# Reading a nanobody interface on a Veillonellaceae phospholipase/carboxylesterase

A phenylalanine on one loop of the target, a phospholipase/carboxylesterase from Veillonellaceae, was the landmark of this site: the CDR2 and CDR3 loops of a 123-residue nanobody met around its ring. All structures and outcomes here were computed rather than measured, and real binding may differ.

Target sequence: MIEEKALYIDSIPCLVVVPTEDVRGVVIFYHGWSSCKELQSLRARIMASYGYAVIVPDALNHGQRGLIDYDDKQAYPLFWQAVLQSTQEAGALIAYGEAHWPEQKIFVAGHSMGGITALGVVAAQEKVCGAAALNGSGWWNESDRRFRAAWKIDRTSEWQTLLPHIDAADPYNRVEVLSNKSVLLLNGGADDVVDKAAQALYACKLKTAGADVQSVIYDGLGHFVTTNMMGDVVQWLNERIAATGR

Starting nanobody: EVQLLESGGGEVQPGGSLRLSCAASGFSPFFSVFSWYRQAPGKQREWVSIIYISGSAKYAESVKGRFTISRDNAKNTLYLQMSSLRAEDTAVYYCARVNHDWSEGDESFVEYWGQGTLVTVKP

Co-folded model of the target and the binder:
Amino acid sequence: MIEEKALYIDSIPCLVVVPTEDVRGVVIFYHGWSSCKELQSLRARIMASYGYAVIVPDALNHGQRGLIDYDDKQAYPLFWQAVLQSTQEAGALIAYGEAHWPEQKIFVAGHSMGGITALGVVAAQEKVCGAAALNGSGWWNESDRRFRAAWKIDRTSEWQTLLPHIDAADPYNRVEVLSNKSVLLLNGGADDVVDKAAQALYACKLKTAGADVQSVIYDGLGHFVTTNMMGDVVQWLNERIAATGR
Amino acid sequence: EVQLLESGGGEVQPGGSLRLSCAASGFSPFFSVFSWYRQAPGKQREWVSIIYISGSAKYAESVKGRFTISRDNAKNTLYLQMSSLRAEDTAVYYCARVNHDWSEGDESFVEYWGQGTLVTVKP
Repeated sequence: MIEEKALYIDSIPCLVVVPTEDVRGVVIFYHGWSSCKELQSLRARIMASYGYAVIVPDALNHGQRGLIDYDDKQAYPLFWQAVLQSTQEAGALIAYGEAHWPEQKIFVAGHSMGGITALGVVAAQEKVCGAAALNGSGWWNESDRRFRAAWKIDRTSEWQTLLPHIDAADPYNRVEVLSNKSVLLLNGGADDVVDKAAQALYACKLKTAGADVQSVIYDGLGHFVTTNMMGDVVQWLNERIAATGR
Repeated sequence: EVQLLESGGGEVQPGGSLRLSCAASGFSPFFSVFSWYRQAPGKQREWVSIIYISGSAKYAESVKGRFTISRDNAKNTLYLQMSSLRAEDTAVYYCARVNHDWSEGDESFVEYWGQGTLVTVKP
């Protein structure tokens, strides 16, 4: 049995999805661009059916935090503002997870923008044991460069004010803090929204730094989430809680 | 105001072809993700195909190899080319704009629906 409820964690609107039986671990799941916490319900319920308590926050300018025109190129700096804000806010979600499940490991996960966010959070938050990114990237600067080149999005003065913050939080520049953590990188081989090449370079840097990294490229898959990808996330989680015993 | 207007439905013989169109308006087409769904009489609506802004596409197994989704971003128009049509393809076909965060088969990601266009494959 699974219970799902909406609540605020330190003013962050969240969906919390919890198995009614023993909780085996905690996952903070970050949604993609233009999405919201409610649209993650099935993904969260899949993980909860395997014993995970799942916390799904609304990102800045999404869901109950206001709506914007997500199809407007001029909104692109707001993408990174949402990522950076979620990285700053992760501490409150982690504290909630610790208060409710104090003996359980905390992981982060997400799709697209949420995958990018998850890789920032695992690099920034000492108490997070690992991250699973679906169609995300752990080299933020390079992925930004590739996306803007592909879609002809120029840098603006607003962009320049964000760049130092993006660089400072970029997981690619922080791989040494991940040497005792686990990272799962799942990417569509045909994904032309979030370029898999930047993620492949991040994976290589993680291996050099000694992190437990697993990469899966799904041949022919575009920028999509599949049931197989969610199954791979659950299997990976199960292996990581089992490896440390109880 | 967001609008999705399907056209091109009609009657066709088994083995025949049809091309459905969906004219989209009321939003910036640049990052839009589109999908086709269909609903046969007395059945639940089912996903048919999806296309991203890049042209990257995916198909339901029942139509793979017979249907082709495409888009013309300059005209803000989505297409479904249907060939080798069978009686089981008889349905109302719906154009949809879907969330970038889309999961296969999950209608909760549909942001806007078209009115639908009927395709009838004669026995």

That phenylalanine was target F224. Numbering runs sequentially along each chain, without an antibody scheme. Each round made one mutation in the reference, meaning the best design up to that point.

## Around target S34 and D71

Round 1 placed N99H in CDR3, and with it the target was predicted to be engaged worse than by the reference. Binder N99 had hydrogen-bonded to the side chain and backbone of target S34 and rested against S35. The histidine variant could not be placed reliably, so a need for the small amide was only an inference. N99 stayed.

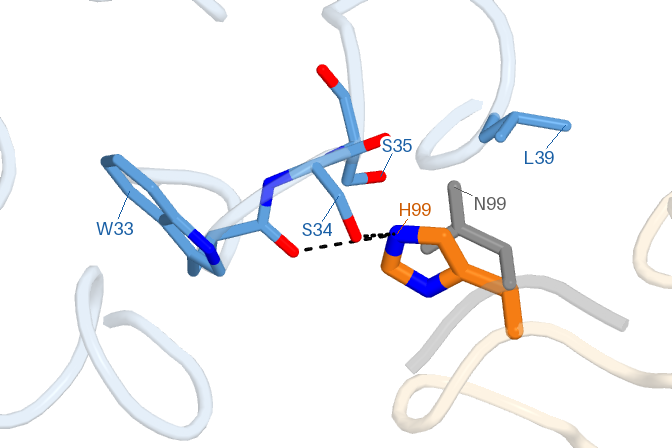
N99H beside target W33, S34, S35 and L39, with the old side chain gray, the new one orange and target residues blue. Only one of the repeated predictions is pictured each time, with dashes for its possible hydrogen bonds; the text counts only contacts that most of the models share.

In round 2, S28Y in CDR1 was predicted to bind worse than the reference. The serine had touched target D71 and hydrogen-bonded to its backbone. Tyrosine may have been too bulky there, but its modelled position was too uncertain to tell. S28 was retained.

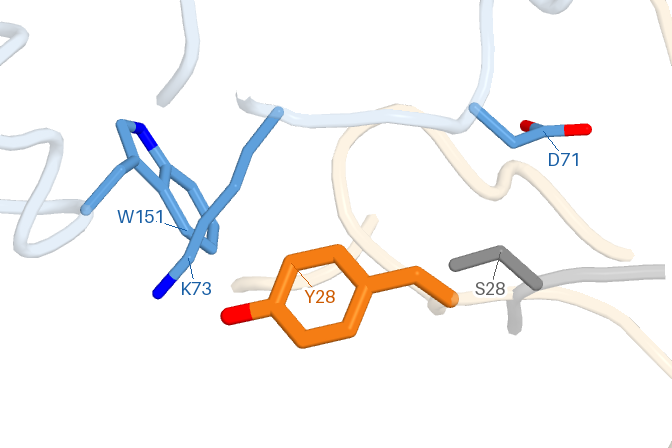
S28Y with target D71, K73 and W151.

## The aromatic patch at target F147 and W151

Round 3 tried F31L in CDR1, and the computed verdict was improved binding. Phenylalanine had packed against target F147, whereas leucine reached both F147 and W151. A branched aliphatic side chain plausibly fitted these helical aromatics better than a flat ring did. F31L entered the reference.

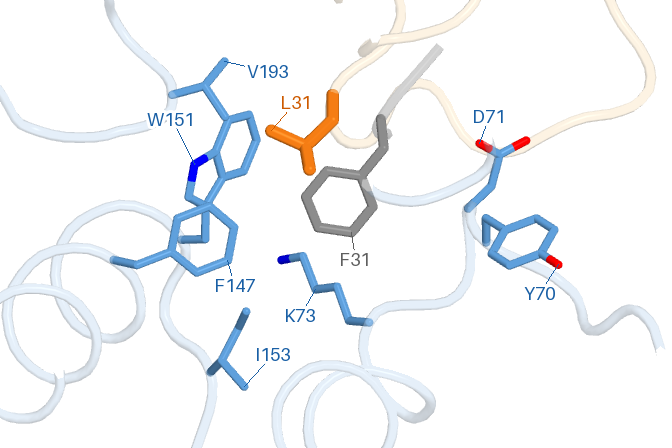
F31L among target residues including F147, W151 and I153.

## CDR3 facing target D71

In round 4, H100R was worth a look because it improved predicted binding. The histidine had only grazed target W33, S34, D71, H111 and H223. Arginine, longer and reliably positive, formed a salt bridge with D71, and it was carried forward.

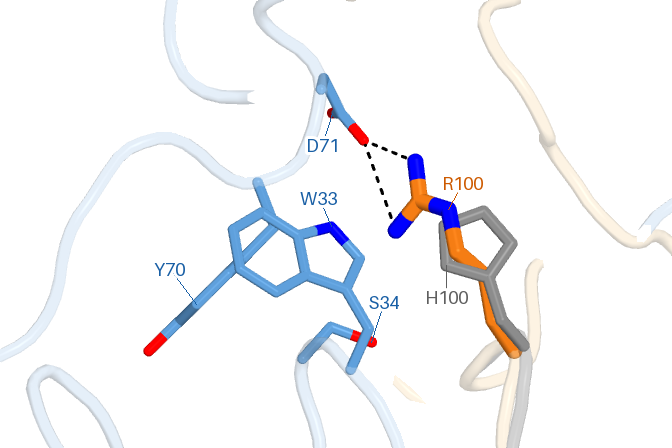
H100R with target W33, S34, Y70 and D71.

With R100L in place in round 5, the target was predicted to be engaged about as well as by the reference. Leucine traded the salt bridge for packing against target V193 and H223. Binder W102 gained a backbone hydrogen bond with target V225, while binder Y52 lost touch with target V193. Position 100 apparently could contribute through either charge or packing. The reference kept R100.

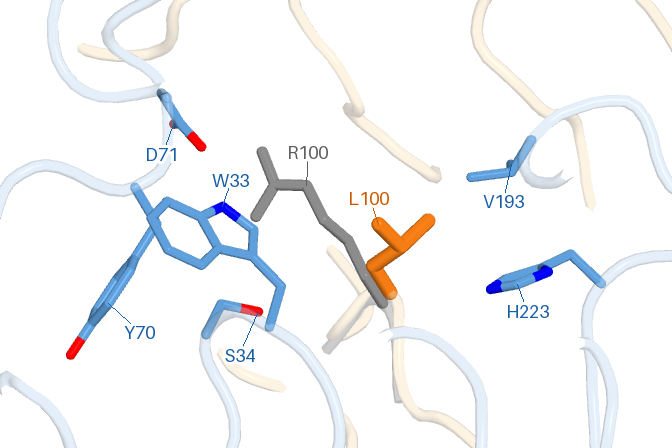
R100L with target residues including D71, V193 and H223.

Versus the reference, R97K in round 6 was expected to bind about equally well. Lysine preserved the positive charge and the salt bridge to target D71, which seemed sufficient in this background. R97 remained.

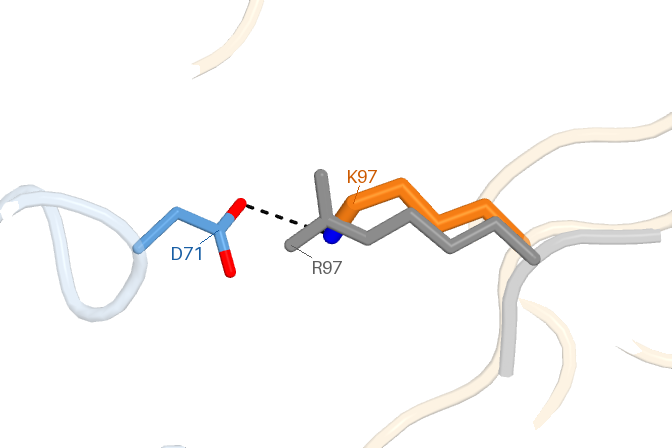
R97K beside target D71.

## The acidic residues, target D192 and D71

The verdict on S54R, made in CDR2 in round 7, was improved binding in the prediction. Serine had touched and hydrogen-bonded to target D192. Arginine still contacted D192, bonding through its own backbone, and also reached target W151 and hydrogen-bonded to the backbone of A150. Binder S56 gained a backbone hydrogen bond to D192, although binder D101 stopped packing against target G32. The longer reach probably helped, and S54R was adopted.

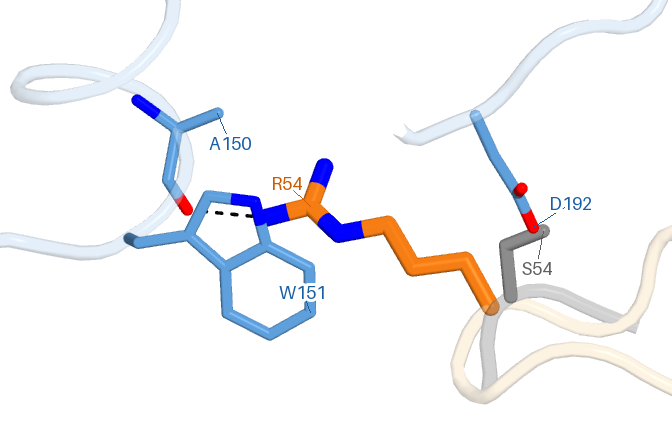
S54R with target A150, W151 and D192.

In round 8, R97K deserved a second look, because on the updated reference it impaired predicted binding. The salt bridge to target D71 survived, and the only loss lay elsewhere, between binder L31 and target V193. The contacts did not clearly explain the result, but a mutation tolerated in one background had proved costly in another. R97 stayed.

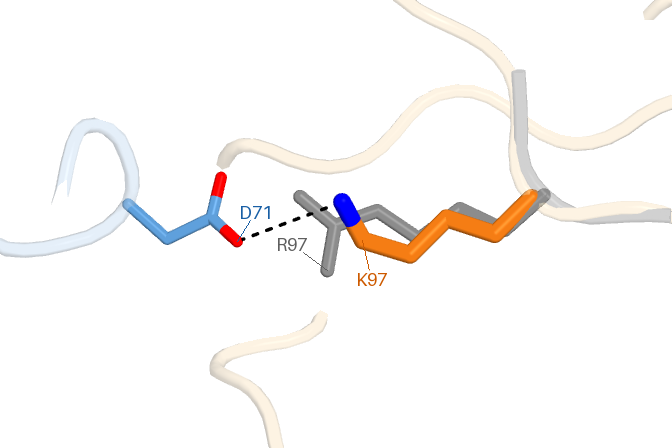
R97K and target D71.

## CDR2 along the target F224 loop

With K58F in place in round 9, the target was predicted to be engaged far better than by the reference. Lysine had lain against target L221 and F224; phenylalanine kept both and added A190 and G222. A ring likely suited this largely nonpolar surface better than a flexible, charged chain.

Other contacts shifted too. Binder D101 regained its packing with target G32, and target V225 gained a backbone hydrogen bond with binder W102 and a contact with binder S103. Binder L31 and I50 lost target V193 and F224, respectively. K58F joined the reference.

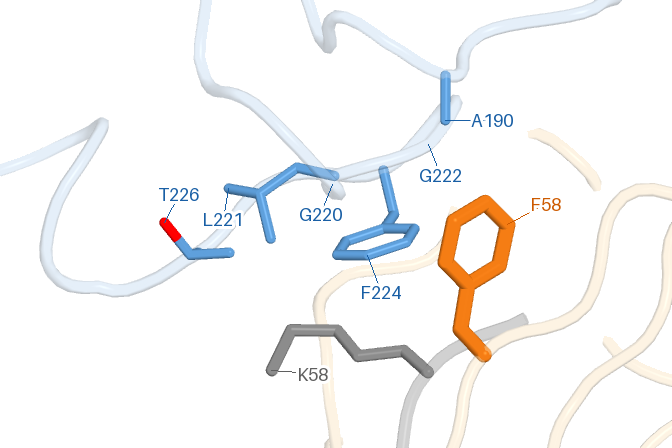
K58F with target residues including A190, L221, G222 and F224.

Versus that reference, Y52L in round 10 was modelled as binding worse. Tyrosine had spanned target V193, H223 and F224 and hydrogen-bonded to the H223 backbone. Leucine, with no ring or hydroxyl, touched only G222 and H223. Binder S56 lost its backbone bond to target D192, and binder S103 left target V225. New contacts from binder D106 to target L42 and binder F109 to target R43 evidently did not compensate. Y52 was kept.

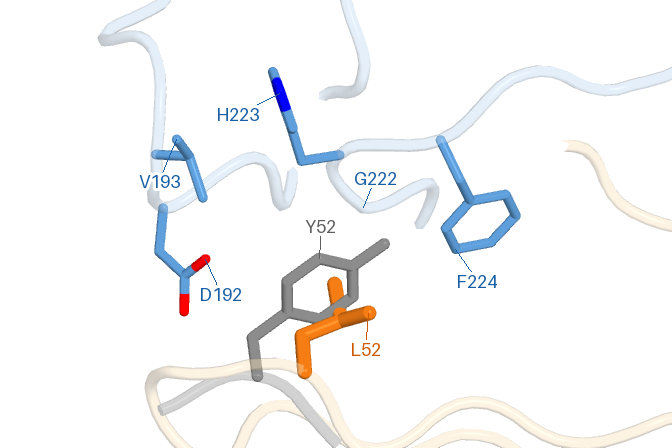
Y52L with target D192, V193, G222, H223 and F224.

## The polar pocket by target R43

Round 11 made D101S in CDR3, and the computed verdict was greatly reduced binding. Aspartate had formed a salt bridge with target R43 and hydrogen bonds to S35, Q40, H111 and the G32 backbone. Serine kept only the bond from its own backbone to R43, adding one to the backbone of target W33.

Binder R100 picked up W33 as well, but binder Y52, S56 and N99 lost contacts with target F224, D192 and S35, respectively. A short, neutral side chain presumably could not replace a carboxylate serving so many partners. D101 remained.

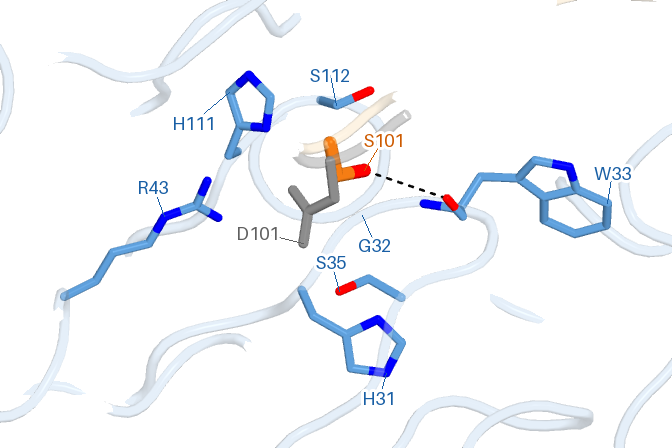
D101S among target residues including G32, W33, S35, R43 and H111.

## The helical surfaces at target W151, L39 and L42

In round 12, R54Q was instructive because it left predicted binding about where it was. In this reference the arginine only packed against target W151, and glutamine did likewise, suggesting that reach mattered more than charge. Binder W102 gained a backbone hydrogen bond to target R43, while binder Y52 lost target F224. R54 stayed.

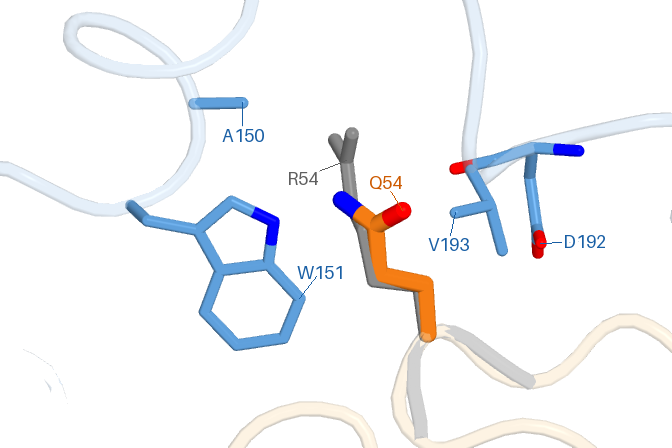
R54Q with target A150, W151, D192 and V193.

With F109I in CDR3 in round 13, the target was predicted to be engaged far worse than by the reference. Both side chains met target L39, so the local contact did not explain the drop. Elsewhere, binder F58 lost target A190 and G222, and binder R100 lost its packing with target Y70, although binder L31, I50 and R54 recovered contacts with target V193, F224 and A150, respectively. The ring may have helped set how the whole nanobody sat. F109 was retained.

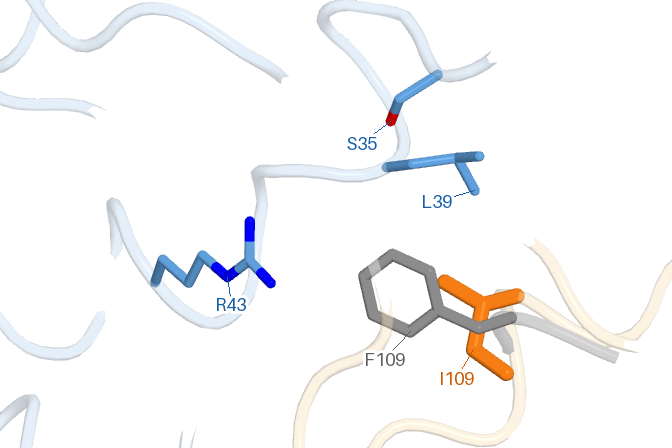
F109I with target S35, L39 and R43.

Versus the reference, D106Q in round 14 was expected to bind about equally well. Either side chain at this CDR3 position merely brushed target L42, so there was probably little to gain or lose. D106 stayed.

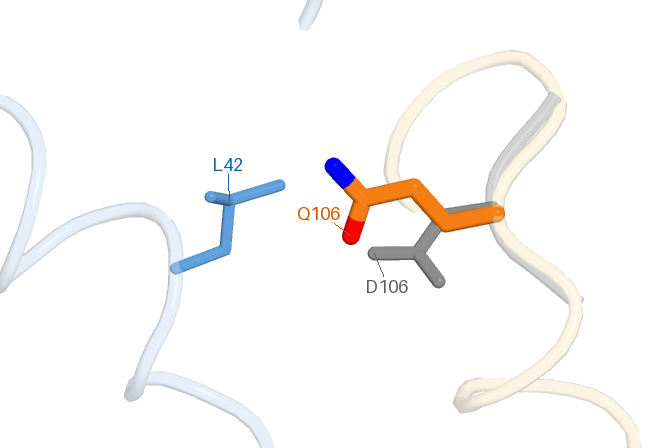
D106Q beside target L42.

## The whole interface

The highest-ranked variant was F31L+S54R+K58F+H100R. It was predicted to bind far better than the starting nanobody, and its interface was modelled with confidence.

Final nanobody: EVQLLESGGGEVQPGGSLRLSCAASGFSPFLSVFSWYRQAPGKQREWVSIIYIRGSAFYAESVKGRFTISRDNAKNTLYLQMSSLRAEDTAVYYCARVNRDWSEGDESFVEYWGQGTLVTVKP

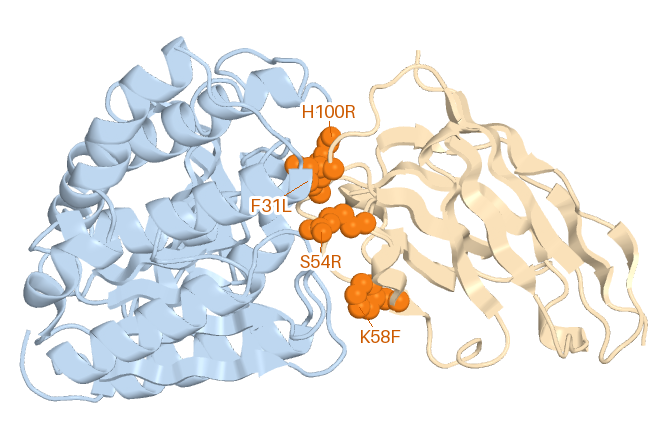
The final complex, with the target pale blue, the binder pale orange and the side chains that differ from the start as orange spheres.

The predictions favored a polar CDR3 anchor supported by aromatic packing. Binder position 101 called for aspartate in the pocket by target R43, position 58 for phenylalanine on the target F224 loop, position 52 for tyrosine beside it, and position 109 for phenylalanine against target L39. They also favored leucine at binder position 31, a side chain at 54 long enough to reach target W151, and arginine at 97 facing target D71. Binder position 100 accepted arginine or leucine, and 106 accepted aspartate or glutamine.

The changes to avoid, by these predictions, were above all removing the carboxylate at binder position 101 or the ring at 109. Replacing the ring at 52 with leucine was also disfavored, as was putting bulkier rings in place of the small polar residues at 28 and 99.